Interviewer: What is the target, and where does the binder sit on it?

Designer: It is a bacterial protein of the Rrf2 family. The site combines parts of helices and strands with several loops, including the C-terminal tail. The binder is a helical miniprotein of 93 residues.

Interviewer: The target sequence is: MKISTKGRYALRMMLEFALHPDECTKINQVAKRQQISEKYLEQIVTILSRAGYVKSMRGAQGGYMLTKEPSEYTVGMILRLTEGSLAPVACLDADEPCGRSSTCVTLDVWRQLNDAINQVVDHVTLADLVKEQLAKPGYTLL

The starting binder is: LQELLIRTNEAAYGFKLIHGAIQREKRKRISRLEDEIEAAGGVGAEEKRRQIRALEREMRRVPRAADKVYRVFKRIQDRLVELIEEEKAAAAQ

Predicted starting complex, target first:
Amino acid sequence: MKISTKGRYALRMMLEFALHPDECTKINQVAKRQQISEKYLEQIVTILSRAGYVKSMRGAQGGYMLTKEPSEYTVGMILRLTEGSLAPVACLDADEPCGRSSTCVTLDVWRQLNDAINQVVDHVTLADLVKEQLAKPGYTLL
Amino acid sequence: LQELLIRTNEAAYGFKLIHGAIQREKRKRISRLEDEIEAAGGVGAEEKRRQIRALEREMRRVPRAADKVYRVFKRIQDRLVELIEEEKAAAAQ
């Protein structure tokens, strides 16, 4: 399993919004701060907005902001939105159950890996990432 | 010096949380007034729209005052960055 560029950039975009809570952040500001193209961020923000994770604001003070507190988003929520399943093999997903395939004896390995992935991404919040970012050597919030 | 920069980031973020809470309360009040106008079919809308405009004016003014605080944090941040870079340069001599 490999996290796509879309997933990585969605997480970085959400982090930018969380670093500036209750403020409207424009796409060009995220692009500048994160060094991601505006065009690509516009695709990502559409996905986030449609899911209700961010909202757009109109006018000269326009931009985007989070719809929830940073502690209410897990990394898993954001990644599953852009990647779909995070399962390492398809037969762990509910819609493709593995009967008695040749992988039956190895399913326990994949299940443990899947559990480890979910344990990490479902217990790291956007608020946790903010705290880590603020403490990063050399980082400047403003 | 690096520890002070981290503390400055944390303090600035704390101020953003406080400022954000004030603005969020005003947005909630605007939303309530908008809902009241719709529920009443426009009856009394003129007065409620006046209240909305007053709240929007306040929300613009509060960011202006907060901007002065952010400029102080920015000045501290930028000076600390300069001192950290000077320290690095001196250590490389």

Where do the results come from?

Designer: All structures and binding outcomes here are computed predictions, not measurements. Each round is compared with the working design, the best one so far.

Interviewer: Round 1 is R to K at position 24. What does that arginine do?

Designer: From the binder's first helix, it forms salt bridges with target D22 and E69. With lysine, predicted affinity is much lower, and the binder has no reliable placement. The charge is unchanged, so arginine's reach or its broad hydrogen-bonding tip may matter.

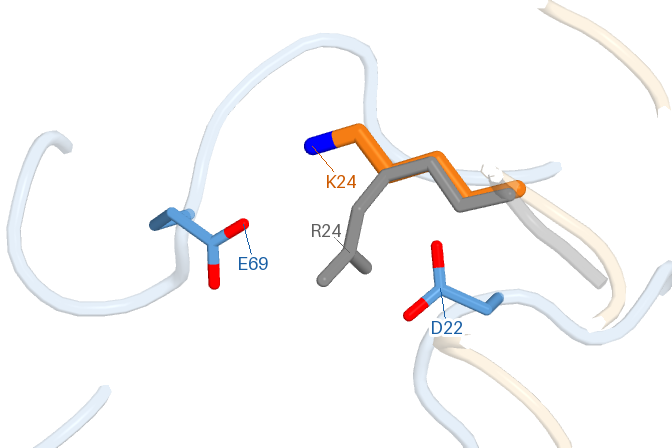
R to K at position 24 near target D22 and E69, with the old side chain gray, the new one orange and target residues blue. Here and below, any dashes link polar atoms that lie close in one sampled model; the text counts only contacts that most of the models share.

Interviewer: What about L to N at position 5?

Designer: Binder L5, in the first helix, rests against target G138. The replacement is computed to be very unfavorable, leaving the complex uncertain. Leucine probably covers the exposed backbone at this glycine better than polar asparagine can.

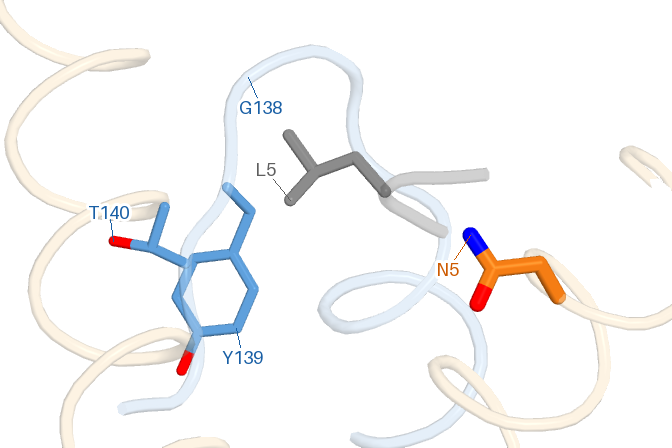
L to N at position 5, beside target G138, Y139 and T140.

Interviewer: And V to E at position 81?

Designer: This valine in the second helix only grazes target T140. Even so, glutamate is predicted to weaken binding greatly, and no dependable arrangement emerges. So faint a contact hardly explains that, though a charge may be costly to shield from water beside the tail.

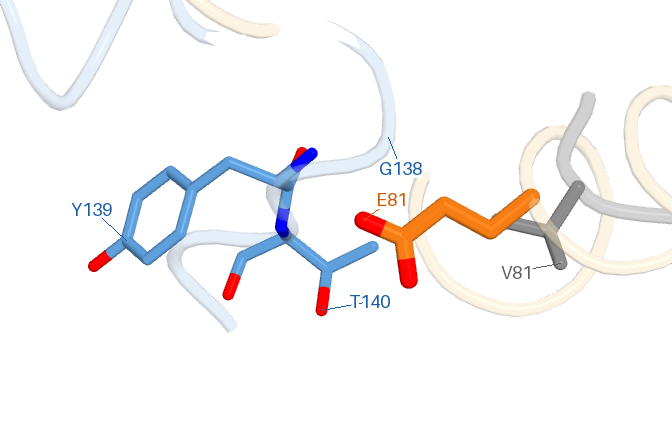
V to E at position 81, with target G138, Y139 and T140.

Interviewer: Round 4 pairs Y to V at position 13 with K to I at position 16.

Designer: Both lie in the first helix. The tyrosine hydrogen-bonds to the backbone of target A18 and nestles among L19, P21, V130 and L134. The lysine hydrogen-bonds to target H20, lies against H20, P21 and L141, and forms a salt bridge with E23. The calculation strongly disfavors the pair and cannot place the binder with confidence. Shorter, nonpolar side chains presumably give up both packing and polar bonds, but their shares cannot be separated.

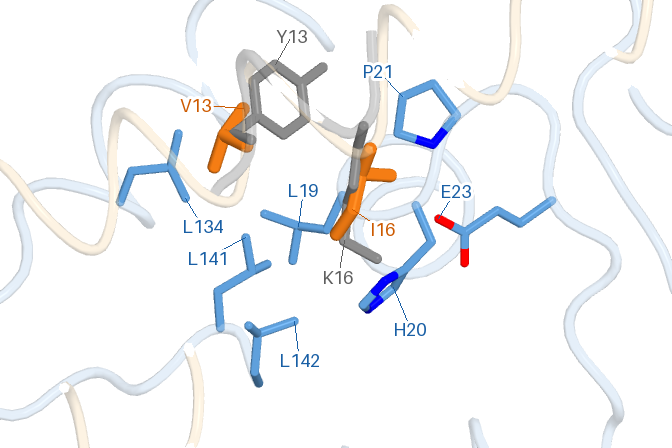
Y to V at position 13 and K to I at position 16, among target L19, H20, P21, E23, L134 and L141.

Interviewer: What happens with Q to E at position 2?

Designer: The glutamine, at the start of the first helix, touches target P137 and hydrogen-bonds to the backbone of G138. The replacement is predicted to be harmless. Glutamate keeps both contacts, probably through its similar shape, while binder R24 loses its bridge to target E69. With no gain, the working design stays as it is.

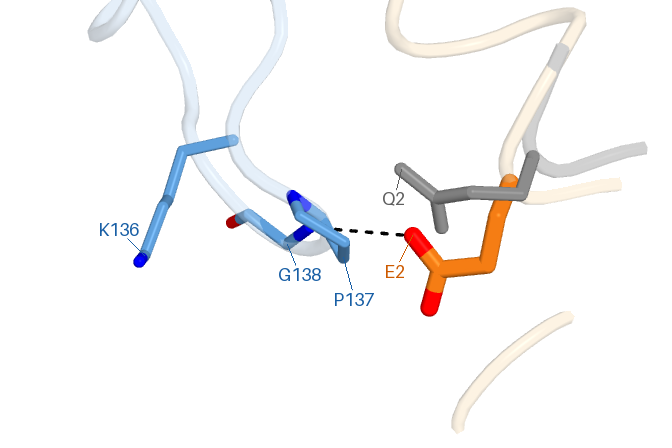
Q to E at position 2, near target K136, P137 and G138.

Interviewer: Round 6 combines L to E at position 5 and N to L at position 9.

Designer: Binder L5 covers target G138. Binder N9, a turn along, hydrogen-bonds to the backbone of target L134, Y139 and L141, and presses against L134 and Y139. Predicted affinity is far lower, with no trustworthy binding geometry. Either the added charge or the removal of the asparagine's hydrogen bonds could be responsible.

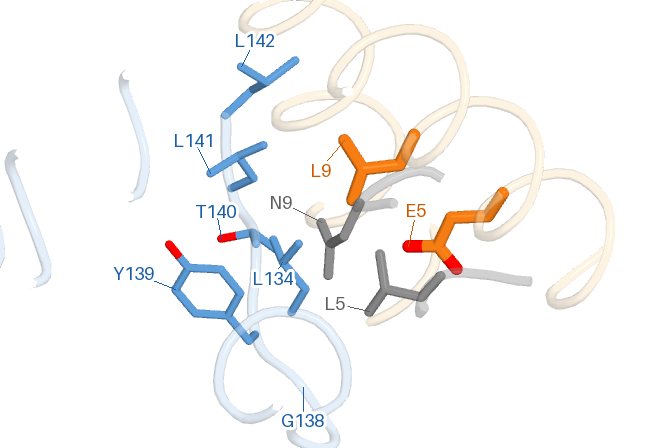
L to E at position 5 and N to L at position 9, with target L134 and G138 through L142.

Interviewer: How about L to Q at position 5 with L to V at position 17?

Designer: These first-helix leucines meet target G138 and P21, respectively. The pair is predicted to be very harmful, and the binder's position is unresolved. That fits a preference for a nonpolar residue at position 5, although the shorter valine may contribute.

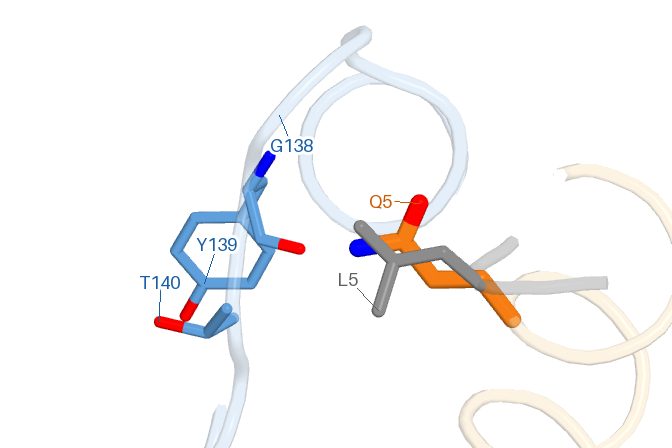
L to Q at position 5, beside target G138, Y139 and T140.

Interviewer: Round 8 is Y to L at position 70.

Designer: This second-helix tyrosine leans on target L142. Predicted affinity is about the same, and the replacement is not kept. Leucine scarcely reaches L142, and binder K16 stops packing against target H20, so neither packing contact appears essential.

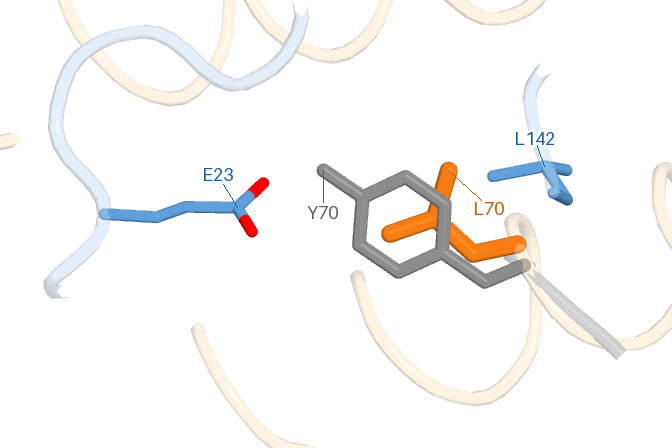
Y to L at position 70, with target E23 and L142.

Interviewer: And E to R at position 85?

Designer: That glutamate, also in the second helix, has no consistent contact with the target. Reversing its charge is computed to be neutral. Arginine finds no partner either, which probably explains the indifference, and glutamate stays.

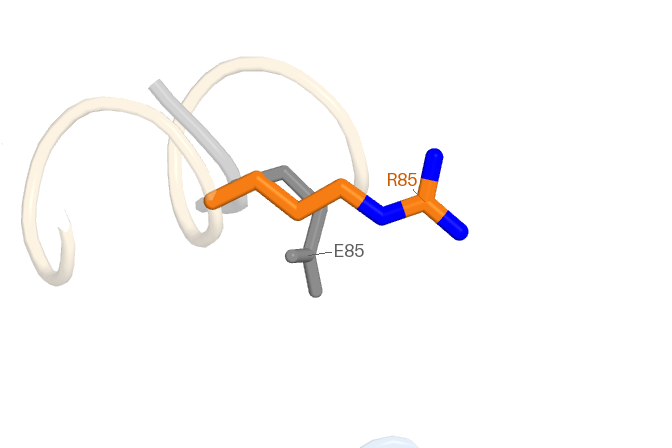
E to R at position 85, with no target residue close enough to draw.

Interviewer: What does Q to Y at position 2 do?

Designer: It removes the glutamine that meets target P137 and G138, and is predicted to weaken binding sharply. No convincing complex results. Since glutamate is tolerated here, the bulky ring may simply fit poorly against the tail.

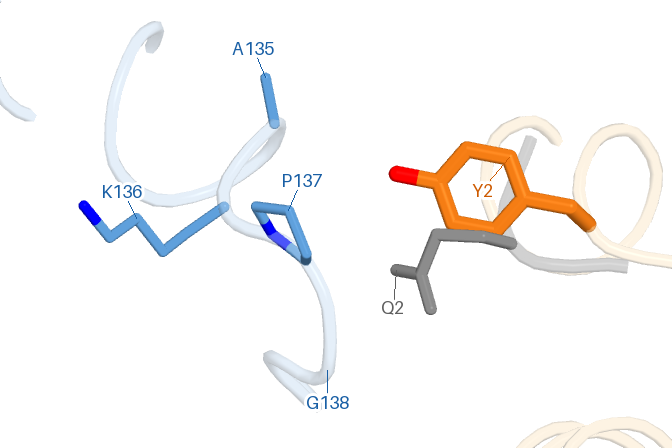
Q to Y at position 2, near target A135 through G138.

Interviewer: Round 11 is N to L at position 9 alone.

Designer: The asparagine bonds to the target backbone at L134, Y139 and L141. Leucine is heavily disfavored by the calculation, which yields no reliable placement. Its side chain cannot make those hydrogen bonds, and in this design nothing seems to compensate. This replacement alone could account for round 6. The starting binder remains the working design.

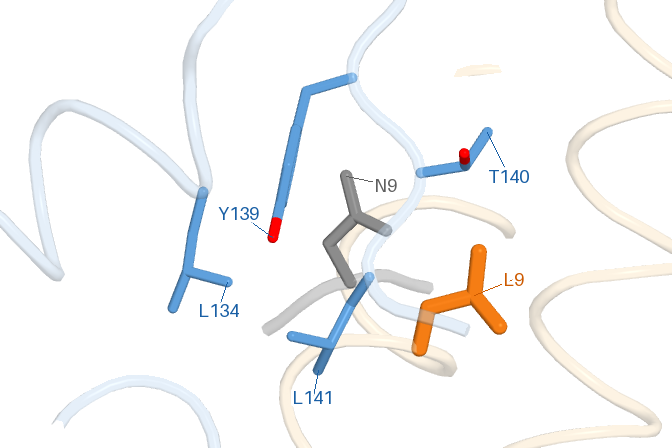
N to L at position 9, among target L134, Y139, T140 and L141.

Interviewer: What about P to K at position 63?

Designer: The proline sits in the second helix, without a lasting target contact. With lysine, predicted affinity is higher, and this becomes the working design. Binder K63 forms a salt bridge with target E23, while binder R24 loses its bridge to target E69. The new charge pair may help, as may removing a proline, which tends to disrupt helices.

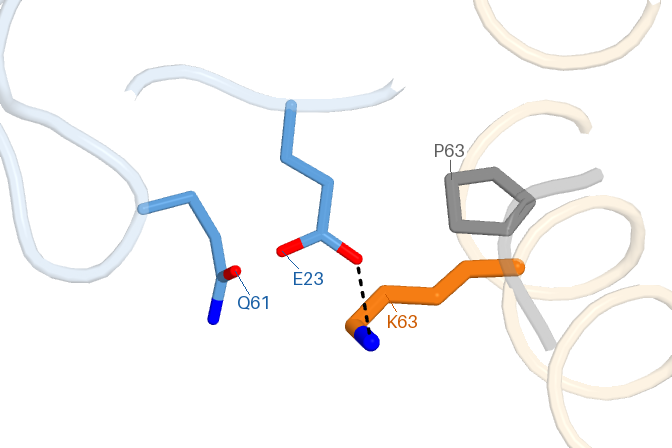
P to K at position 63, with target E23 and Q61.

Interviewer: Round 13 pairs R to V at position 27 with K to L at position 28.

Designer: Both are in the first helix. In the working design, the arginine only brushes target D22, M57 and M65, and the lysine has no regular partner. The pair is predicted to strengthen binding and is carried forward. Valine settles against target K55, M57 and M65, and leucine against T67. Binder Y13, L17 and R24 gain packing with target L141, P70 and T67, respectively, while binder K16 loses its packing with target H20. Nonpolar side chains probably suit this methionine-rich strand surface and its edge, though neither replacement can be credited alone.

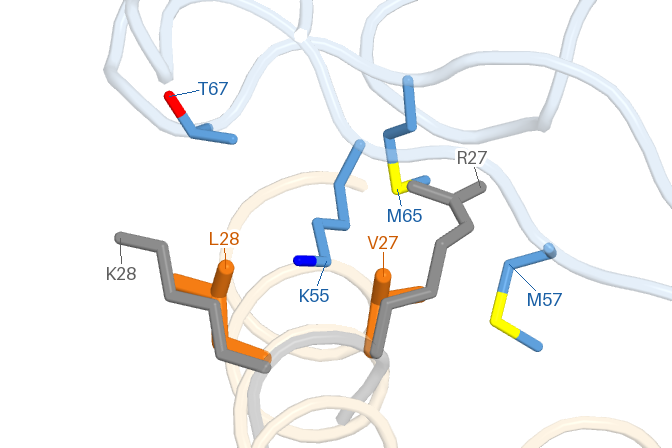
R to V at position 27 and K to L at position 28, with target K55, M57, M65 and T67.

Interviewer: How does N to I at position 9 fare with E to L at position 10?

Designer: The asparagine still bonds to the target backbone, while the neighboring glutamate just skims target L134. Predicted affinity is essentially unchanged, so neither is adopted. Isoleucine contacts target L134 and L141, leucine also meets L134, and binder L5 leaves target G138. Unlike in round 11, losing the asparagine is tolerated, perhaps because of this added packing or because the working design now has more support elsewhere.

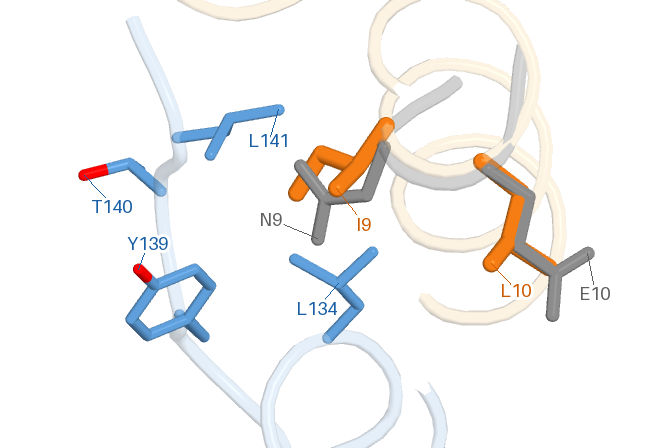
N to I at position 9 and E to L at position 10, near target L134, Y139, T140 and L141.

Interviewer: And F to M at position 73?

Designer: This second-helix phenylalanine now makes only glancing contact with target L142. Methionine is neither favored nor disfavored by the calculation, and is not kept. It touches L142 just as lightly, while binder A12 gains contact there. The ring seems dispensable.

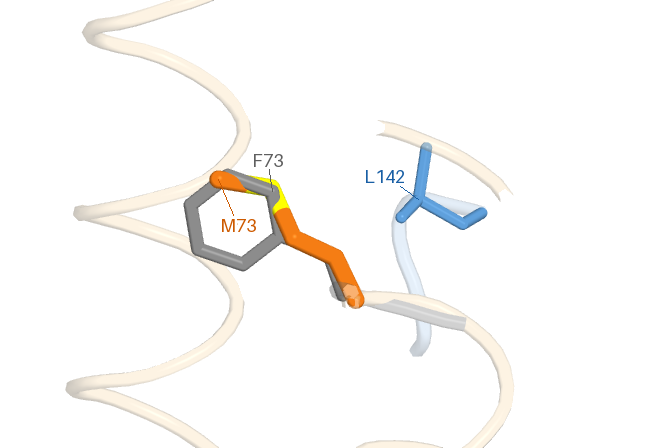
F to M at position 73, beside target L142.

Interviewer: Round 16 combines N to Y at position 9 and Q to L at position 23.

Designer: The asparagine has its backbone bonds and touches target L134, while the first-helix glutamine hardly reaches target D22 and M65. Together the replacements are computed to be neutral, and the working design stands. Tyrosine lies against target L134, T140 and L141, keeping a hydrogen bond to the L141 backbone. Leucine meets target D22, E23 and M65, and binder Y70 gains packing with target D22. However, binder Q2, L5 and Y13 lose packing with target P137, G138 and L141, respectively, so gains and losses may cancel.

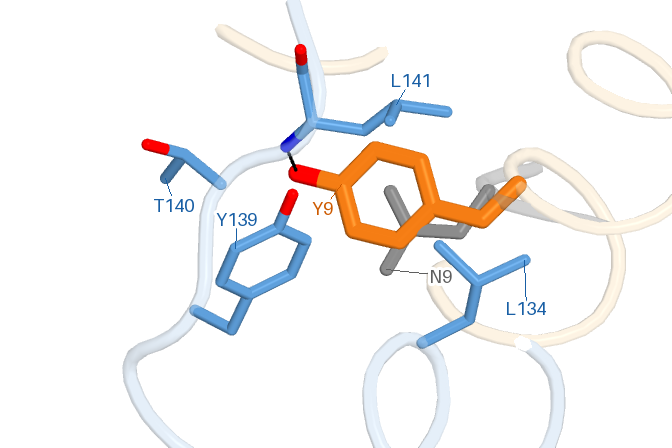
N to Y at position 9, among target L134, Y139, T140 and L141.

Interviewer: What does Q to E at position 2 do in this working design?

Designer: Here the glutamine rests on target P137. Predicted affinity again holds level, and glutamine stays. Glutamate trades that contact for a hydrogen bond to the backbone of target G138, apparently an even exchange.

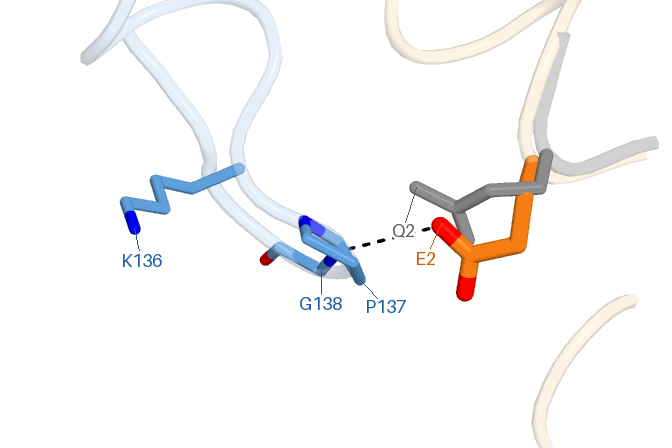
Q to E at position 2, with target K136, P137 and G138.

Interviewer: And A to L at position 12?

Designer: This first-helix alanine is only just in reach of target L141 and L142. Leucine is predicted to be harmless but no help, and is not adopted. It packs against both, while binder N9 loses its hydrogen bond to target L141, which may offset the gain.

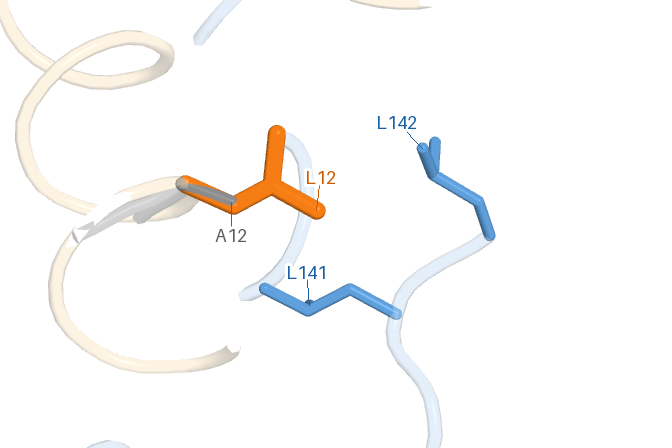
A to L at position 12, beside target L141 and L142.

Interviewer: Which design comes out best overall?

Designer: The one from round 13, carrying P to K at position 63, R to V at position 27 and K to L at position 28. Its predicted affinity is far higher than the starting binder's, and its interface is modelled with confidence.

Its sequence is: LQELLIRTNEAAYGFKLIHGAIQREKVLRISRLEDEIEAAGGVGAEEKRRQIRALEREMRRVKRAADKVYRVFKRIQDRLVELIEEEKAAAAQ

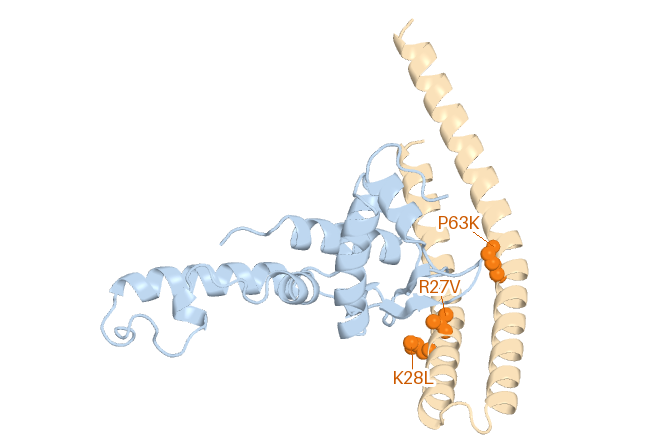
The whole final complex, with the target pale blue, the binder pale orange and side chains that differ from the start as orange spheres.

Interviewer: So what does this target want from a binder?

Designer: The predictions favor a first helix that spans from the target's tail to its strands. Near the tail, they favor glutamine or glutamate at binder position 2, leucine at 5 and a backbone-bonding asparagine at 9. Isoleucine or tyrosine at 9 is tolerated in the improved design, each alongside another replacement. In the middle, aromatic Y13 and long, charged K16 of the binder hold the region around target P21, although they are only tested together. Position 24 favors arginine near the target's acidic loop residues, and the nonpolar pair at 27 and 28 suits target M57, M65 and T67.

On the second helix, binder K74 and Q77 hydrogen-bond to the end of the target's tail. Lysine is favored over proline at 63, though its salt bridge is not among the best design's contacts. Positions 12, 70, 73 and 85 accept the replacements tried, without benefit.

Judged on the starting binder, the predictions favor avoiding tyrosine at 2, polar residues at 5, leucine at 9, valine at 13 together with isoleucine at 16, lysine at 24 and glutamate at 81.